Researcher: The target is a NADAR domain-containing protein from Gordonia.

Target sequence: MSEHEAINRFRGDHYFLSNFFQVDFEMPVLGRVPSAEHAYQALKADDDRTRRKILDAESPGEAKRLGQSVPVRKDWQVGGRVGAMIQVLAVKFEVPQMAERLQATGCARLVEGNEHHDNFWGDCTCGAAACEERGTNMLGELLMWIRADTGAW

Starting nanobody sequence: EVQLVESGGGVVQPGGSLRLSCAASGFTFRISRESWVRQAPGKGPEWVSSIFDRLGLILYADSVKGRFTISRDNSKNTLYLQMNSLRPEDTALYYCAKEDLLFIPPLVYSSQGTLVTVSS

Predicted complex (target, then binder):
Amino acid sequence: MSEHEAINRFRGDHYFLSNFFQVDFEMPVLGRVPSAEHAYQALKADDDRTRRKILDAESPGEAKRLGQSVPVRKDWQVGGRVGAMIQVLAVKFEVPQMAERLQATGCARLVEGNEHHDNFWGDCTCGAAACEERGTNMLGELLMWIRADTGAW
Amino acid sequence: EVQLVESGGGVVQPGGSLRLSCAASGFTFRISRESWVRQAPGKGPEWVSSIFDRLGLILYADSVKGRFTISRDNSKNTLYLQMNSLRPEDTALYYCAKEDLLFIPPLVYSSQGTLVTVSS
Repeated sequence: MSEHEAINRFRGDHYFLSNFFQVDFEMPVLGRVPSAEHAYQALKADDDRTRRKILDAESPGEAKRLGQSVPVRKDWQVGGRVGAMIQVLAVKFEVPQMAERLQATGCARLVEGNEHHDNFWGDCTCGAAACEERGTNMLGELLMWIRADTGAW
Repeated sequence: EVQLVESGGGVVQPGGSLRLSCAASGFTFRISRESWVRQAPGKGPEWVSSIFDRLGLILYADSVKGRFTISRDNSKNTLYLQMNSLRPEDTALYYCAKEDLLFIPPLVYSSQGTLVTVSS
């Protein structure tokens, strides 16, 4: 059996890799957050009122919807979003159960496969011409980096 | 305390090369982003390139891709920017920045800057 088997959907037994997986953890400044998605979307905003509205969303999907209307921080597109995701994932995977499950993925390549045209965080496999090239899979790359660097946090 | 000292600026002809260095001291960040930023006369700051600590993730602005290379020497705790095929529009004050990503917003330390002038 090849050691290079990929996890290319964050579903089922691998749903914990998704930002939508609901797990409470404590974030600096934000306080307790119910998912990585809530935390990430809240970090788009600089004010406490907007952050609380997003953090109080009843689901990660609603947090994402609310975050789509936030005027983003000044440096968001020039790497700020990658920095924010690193901050969120580093803290999420300090939760012992999350760290254990991440380590259990061994050396598998982690790919956030999707069908909603996200080729920055993941790799869209919808078949459209705009999605024919492999996505950047930044979420998967960060997860693999955190997996390799576990214990430094 | 964190200190960043850059060097390597100067005057070059179009098509020439320069290598900028940024030596860091007094820092022990667990999660960091190191960047080169430039500011041309009369313009606002323009991000050039970043490397994310220990991940090796490297990002470039479209305007410099294929011409500039960011790198680190971990033994010297020094960040580099190799600039090739320089153009007059690359003329700017170049500085390095280090972000401690454990803070929200990230705590940023930056150097004073070194002037790069590309002219015939």

Modeller: All structures and mutation effects here are inferred from computed predictions rather than measured.

Researcher: Numbering each chain sequentially and taking the start as the reference, what do F52N and L55R do? The binder's Phe52 rests on target Val82 and Ile86, and its Leu55 on target Leu142 and Trp145.

Modeller: The variant is a far poorer predicted binder. It has no reliable placement on the target. Polar and charged side chains probably suit these hydrophobic helix surfaces badly, though the pair does not separate their effects.

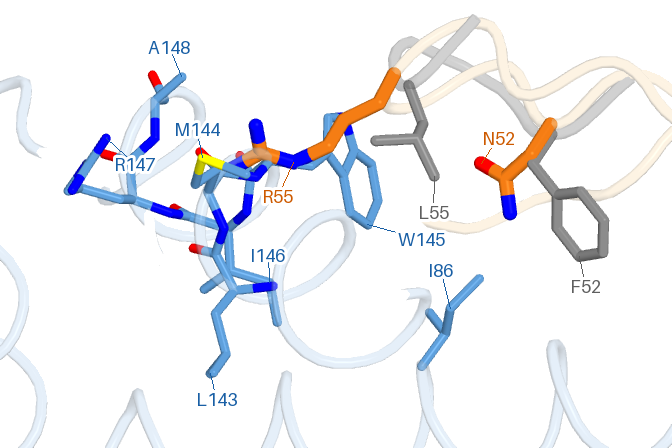
L55R and F52N are overlaid on the reference pose near target Ile86 and Trp145, with old side chains gray, new ones orange and target residues blue. These views use one predicted model apiece and draw its polar contacts as dashes; the text follows the consensus of the predictions, so the two can differ.

Researcher: What about R30Y? Arg30 hydrogen-bonds to the backbone of target Ala152 and lies against Trp153.

Modeller: It ranks lower. Tyr30 finds no lasting contact, and binder Arg33 loses its hydrogen bond to target Val78. A rigid ring may be unable to copy arginine's flexible reach.

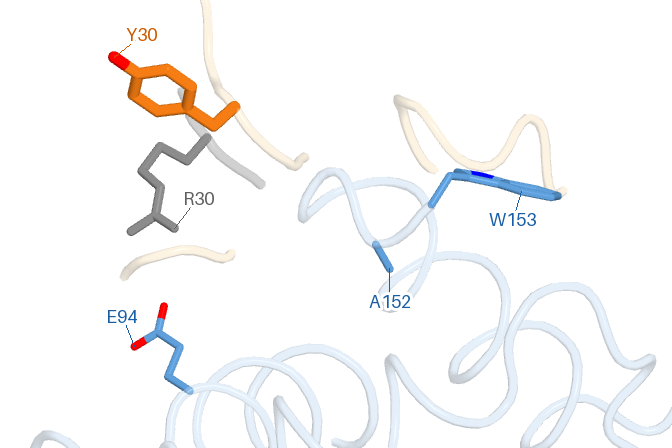
R30Y is shown with target Glu94, Ala152 and Trp153.

Researcher: Suppose that arginine changes through R30E, alongside P105Y at a proline with no steady target contact?

Modeller: The pair is predicted to destabilize the complex greatly. No dependable pose emerges. Reversing the charge near target Glu94 could be unfavorable, but the proline mutation may also contribute.

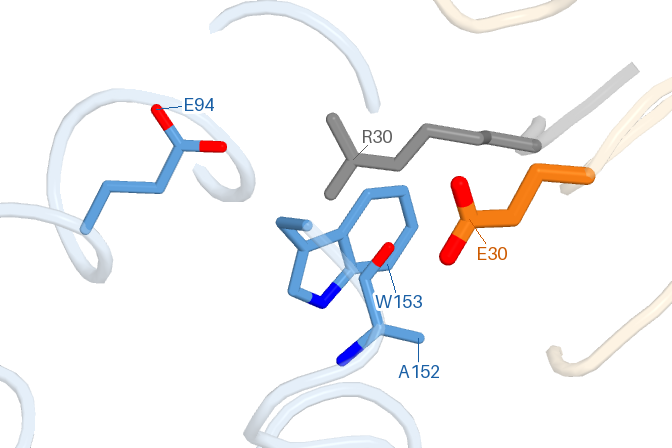
R30E is overlaid on the reference pose near target Glu94, Ala152 and Trp153.

Researcher: F52L and L55F exchange the residues facing target Val82 and Ile86, and Leu142 and Trp145. How does that fare?

Modeller: Expected affinity falls sharply. The binder's position becomes uncertain although both residues stay hydrophobic, suggesting that shape matters at one or both sites.

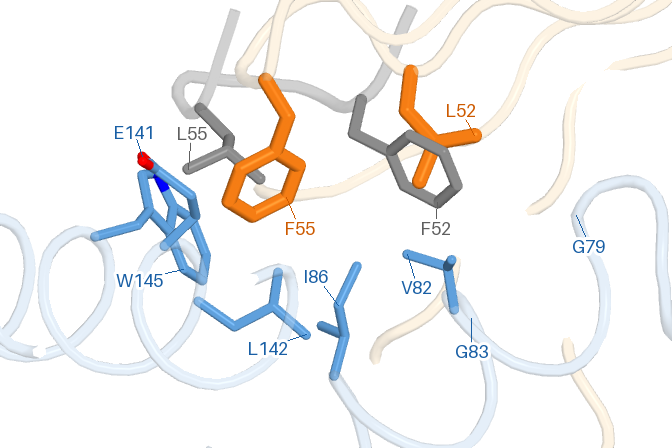
F52L and L55F appear with target Val82, Ile86, Leu142 and Trp145.

Researcher: And F52I alone, replacing the ring on target Val82 and Ile86?

Modeller: This is a poorer predicted binder, with no trustworthy pose. Branched isoleucine probably cannot cover the patch as a broad aromatic ring does.

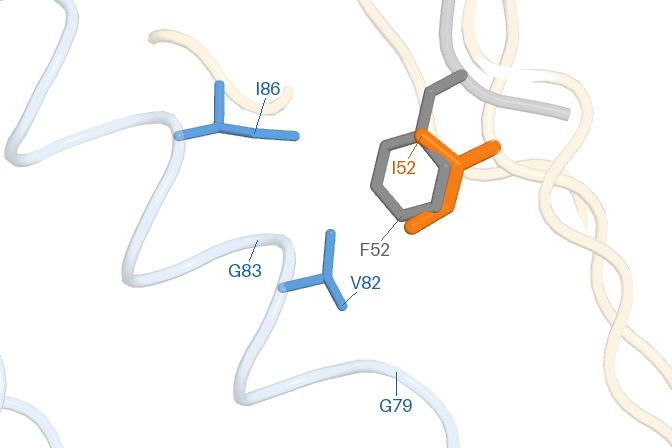
F52I is shown beside target Gly79, Val82, Gly83 and Ile86.

Researcher: What does R33K do? Arg33 meets a target loop, hydrogen-bonding to the Val78 backbone and resting on Gly79.

Modeller: It is expected to reduce affinity. Lys33 holds no steady contact. Binder Arg54 also loses its backbone hydrogen bond to target Trp145, and binder Leu101 leaves target Gly83. Since the charge is unchanged, arginine's length and flat, hydrogen-bonding tip seem to matter.

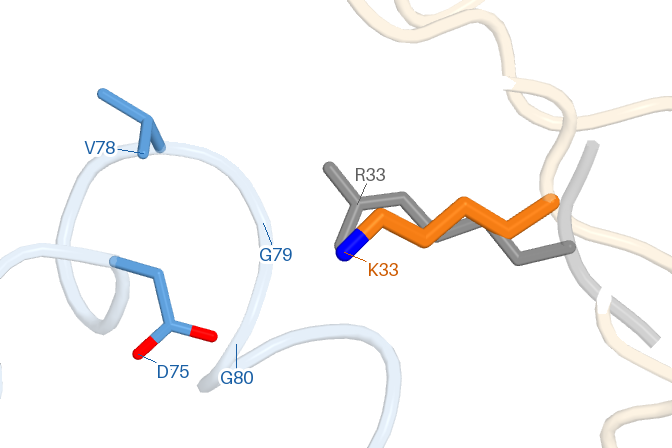
R33K appears with target Asp75, Val78 and Gly79.

Researcher: How about I104A? Ile104 nestles against target Pro28, Val29 and Leu43.

Modeller: The variant ranks lower. Ala104 only grazes target Val29 and Gln87, so a methyl group is probably too small for this hydrophobic patch.

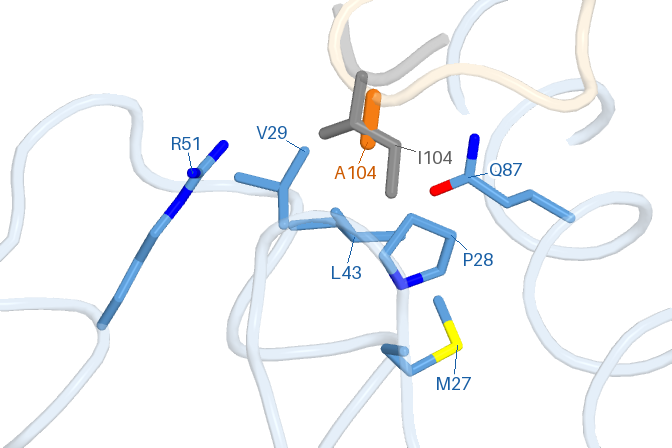
I104A is shown among target Pro28, Val29, Leu43 and Gln87.

Researcher: What if R33N and I104L come together, altering the contacts with the target's Val78 loop and Pro28 patch?

Modeller: They make a much poorer predicted binder. Its placement is unresolved. Asparagine may be too short to reach the loop, but leucine's share of the loss is unknown.

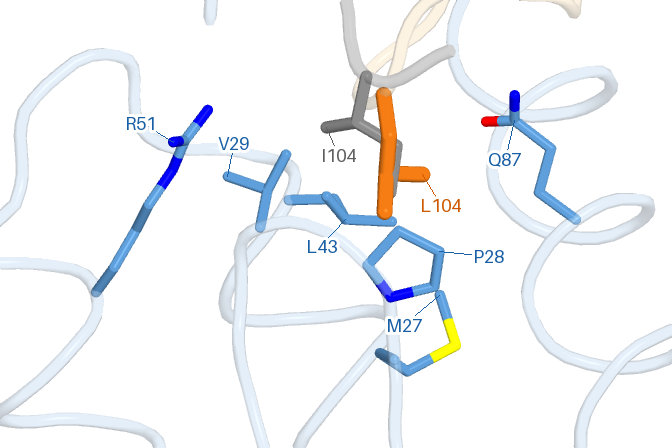
I104L appears with target Pro28, Val29 and Leu43.

Researcher: And R30V with P105Q? Arg30 touches target Ala152 and Trp153, while Pro105 has no regular partner.

Modeller: That variant ranks far lower, again without a credible pose. Valine lacks arginine's reach, and removing proline may loosen the binder's loop; either could be responsible.

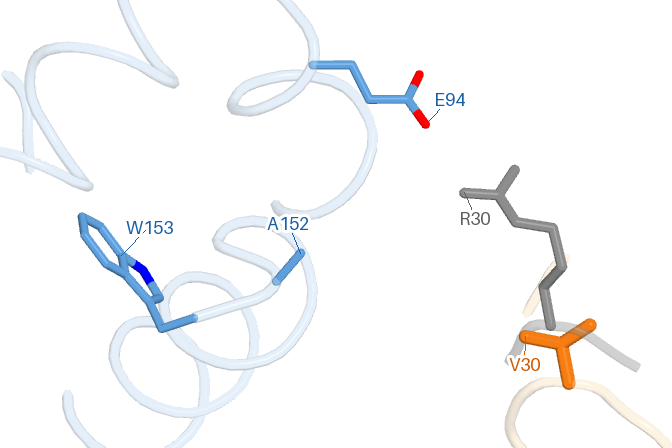
R30V is shown near target Glu94, Ala152 and Trp153.

Researcher: What about R54K with L102I? Arg54 leans on target Trp145 and hydrogen-bonds to it through its own backbone, while Leu102 has no steady contact.

Modeller: Predicted affinity is about the same, and the start remains the reference. Neither new residue engages the target consistently, and binder Leu101 leaves target Gly83. Arg54's contacts therefore appear dispensable.

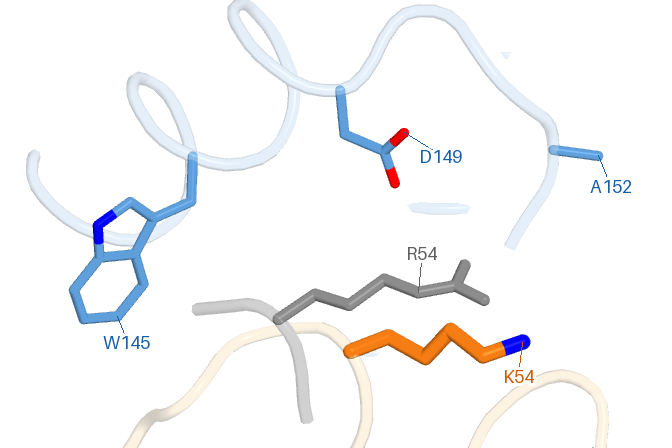
R54K appears with target Trp145, Asp149 and Ala152.

Researcher: How do R33E and L55I fare? Arg33 holds the target's Val78 loop, and Leu55 spans target Leu142 and Trp145.

Modeller: Together they are predicted to destabilize the complex. The pose shifts, Glu33 has no stable partner, and Ile55 keeps only target Trp145. Repulsion from target Asp75 and reduced helix packing are both plausible causes.

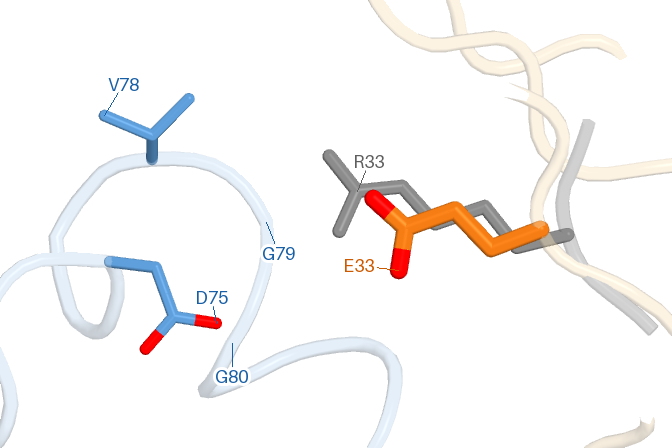
R33E is shown beside target Asp75, Val78 and Gly79.

Researcher: And L55K by itself, at the leucine on target Leu142 and Trp145?

Modeller: A large drop in affinity is expected. No convincing pose remains. Burying a charge against this nonpolar surface is probably costly, which also fits the variant containing L55R.

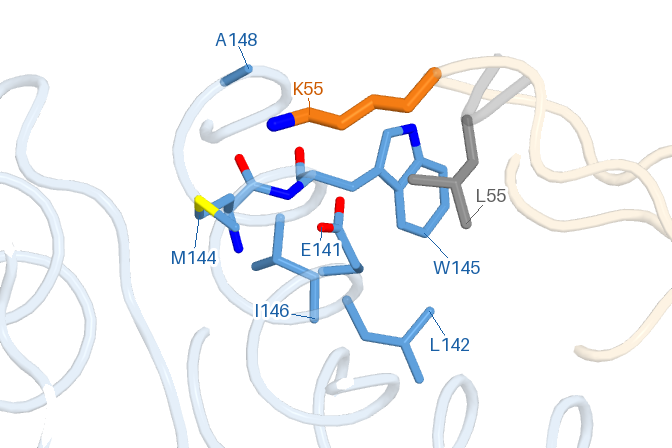
L55K is overlaid on the reference pose near target Glu141, Leu142 and Trp145.

Researcher: What does F103E do? Phe103 contacts the target only through a hydrogen bond from its backbone to Gln87.

Modeller: This is a far better predicted binder and becomes the reference. Glu103 keeps the backbone bond. Binder Arg30 and Leu102 now lie against target Trp145, which loses its hydrogen bond from binder Arg54 and its packing with Leu55. Binder Phe52 also leaves target Ile86. A polar side chain may suit this apparently exposed position, but the contacts do not explain so large a gain.

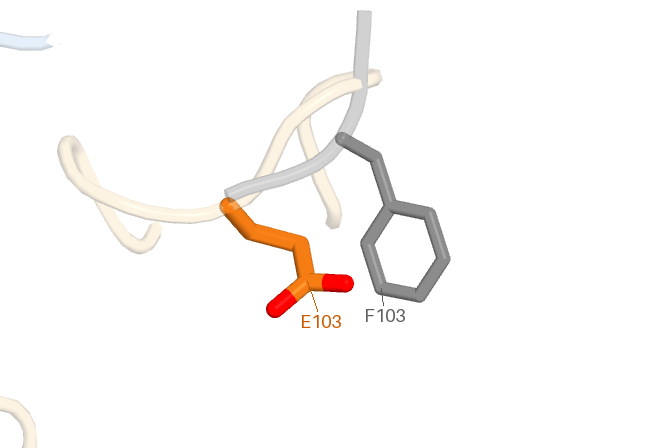
F103E is shown with no target residue close enough to draw.

Researcher: On that reference, what about S50A and P106H? Neither Ser50 nor Pro106 touches the target consistently.

Modeller: The pair is expected to enhance affinity, and both mutations are carried forward. Ala50 sits against target Val78, while His106 rests on target Gln87 and hydrogen-bonds to it. Binder Trp47 and Leu101 also gain contacts with target Asp75 and Ile86, respectively. A small nonpolar group suits valine and histidine can pair with an amide, so either mutation could account for the gain.

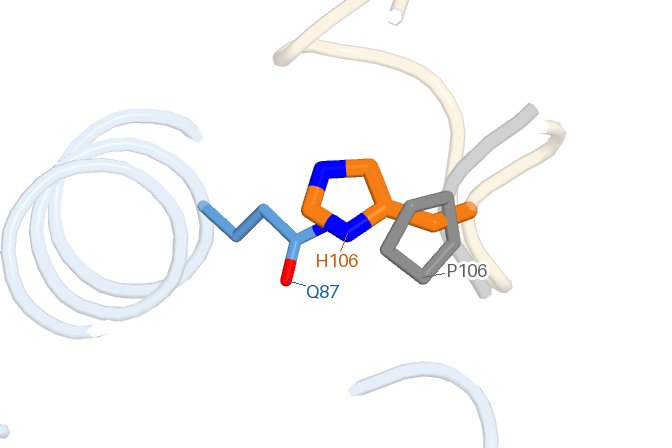
P106H appears with target Gln87.

Researcher: What happens with R30Q and L57Y? In this reference, Arg30 lies on target Trp145 and forms a salt bridge with Asp149, while binder Leu57 touches target Met138.

Modeller: The variant ranks much lower, so neither is kept. Gln30 has no lasting contact, whereas Tyr57 still meets Met138. New contacts elsewhere, including a salt bridge from binder Arg54 to target Asp149, do not compensate. Losing Arg30 is a likely cause given its other replacements, though tyrosine may contribute.

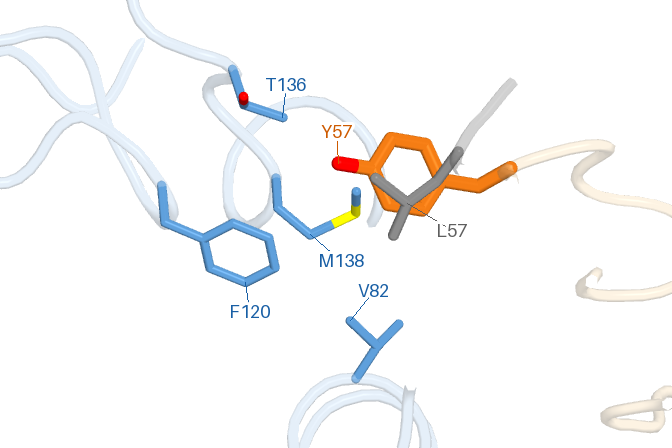
L57Y is shown with target Val82, Phe120 and Met138.

Researcher: And L101Y with E103R? Leu101 touches target Ile86, and the backbone of Glu103 bonds to target Gln87.

Modeller: They are predicted to stabilize the complex, and both join the reference. Tyr101 covers target Gly83, Ile86 and Gln87, and Arg103 retains the backbone bond. Binder Phe52 regains target Ile86, and binder Leu57 reaches target Val82. Broader packing by the ring may help, though neither mutation is isolated. Position 103 evidently does not require a negative charge.

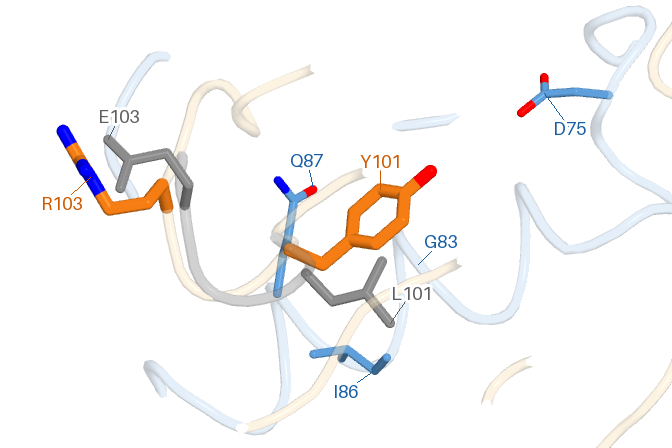
L101Y and E103R appear with target Asp75, Gly83, Ile86 and Gln87.

Researcher: Which design ranks highest overall?

Modeller: The one carrying S50A, L101Y, F103R and P106H relative to the start. It is a far better predicted binder than the starting nanobody, with a confidently modelled interface.

Its sequence is: EVQLVESGGGVVQPGGSLRLSCAASGFTFRISRESWVRQAPGKGPEWVSAIFDRLGLILYADSVKGRFTISRDNSKNTLYLQMNSLRPEDTALYYCAKEDYLRIPHLVYSSQGTLVTVSS

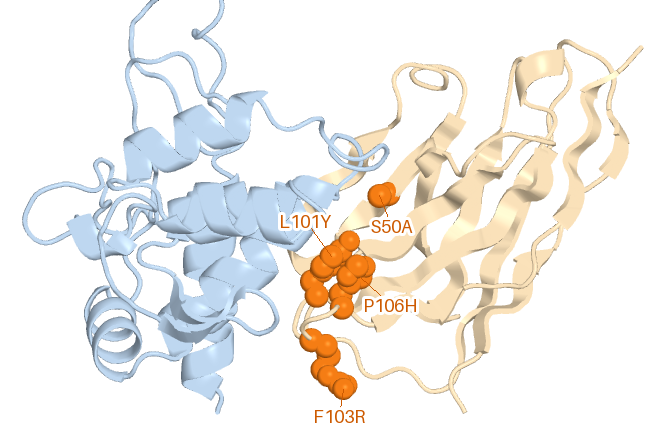
The whole final complex shows the target in pale blue and the binder in pale orange, with side chains that differ from the start as orange spheres.

Researcher: What does this target want from a binder?

Modeller: The predictions favor well-fitted hydrophobic side chains against the target's helices: an aromatic Phe52 on target Val82 and Ile86, and Leu55 on target Met138, Leu142 and Trp145. Binder Ile31, Leu57, Tyr101 and Leu102 extend that surface, while Ile104 supplies nonpolar bulk beside target Pro28.

They also favor arginine at binder positions 30 and 33. In the best design, Arg30 lies on target Trp145 and Trp153 and pairs with Asp149. Arg33 pairs with target Asp75 and bonds to the Val78 backbone. Binder Ala50 against target Val78 and binder His106 against target Gln87 are favored as a pair. Position 103 contacts through its backbone and seems to prefer a polar side chain.

The changes to avoid are replacing either arginine, even with lysine at 33, removing the ring at 52, putting a positive charge at 55, and trimming 104 to alanine.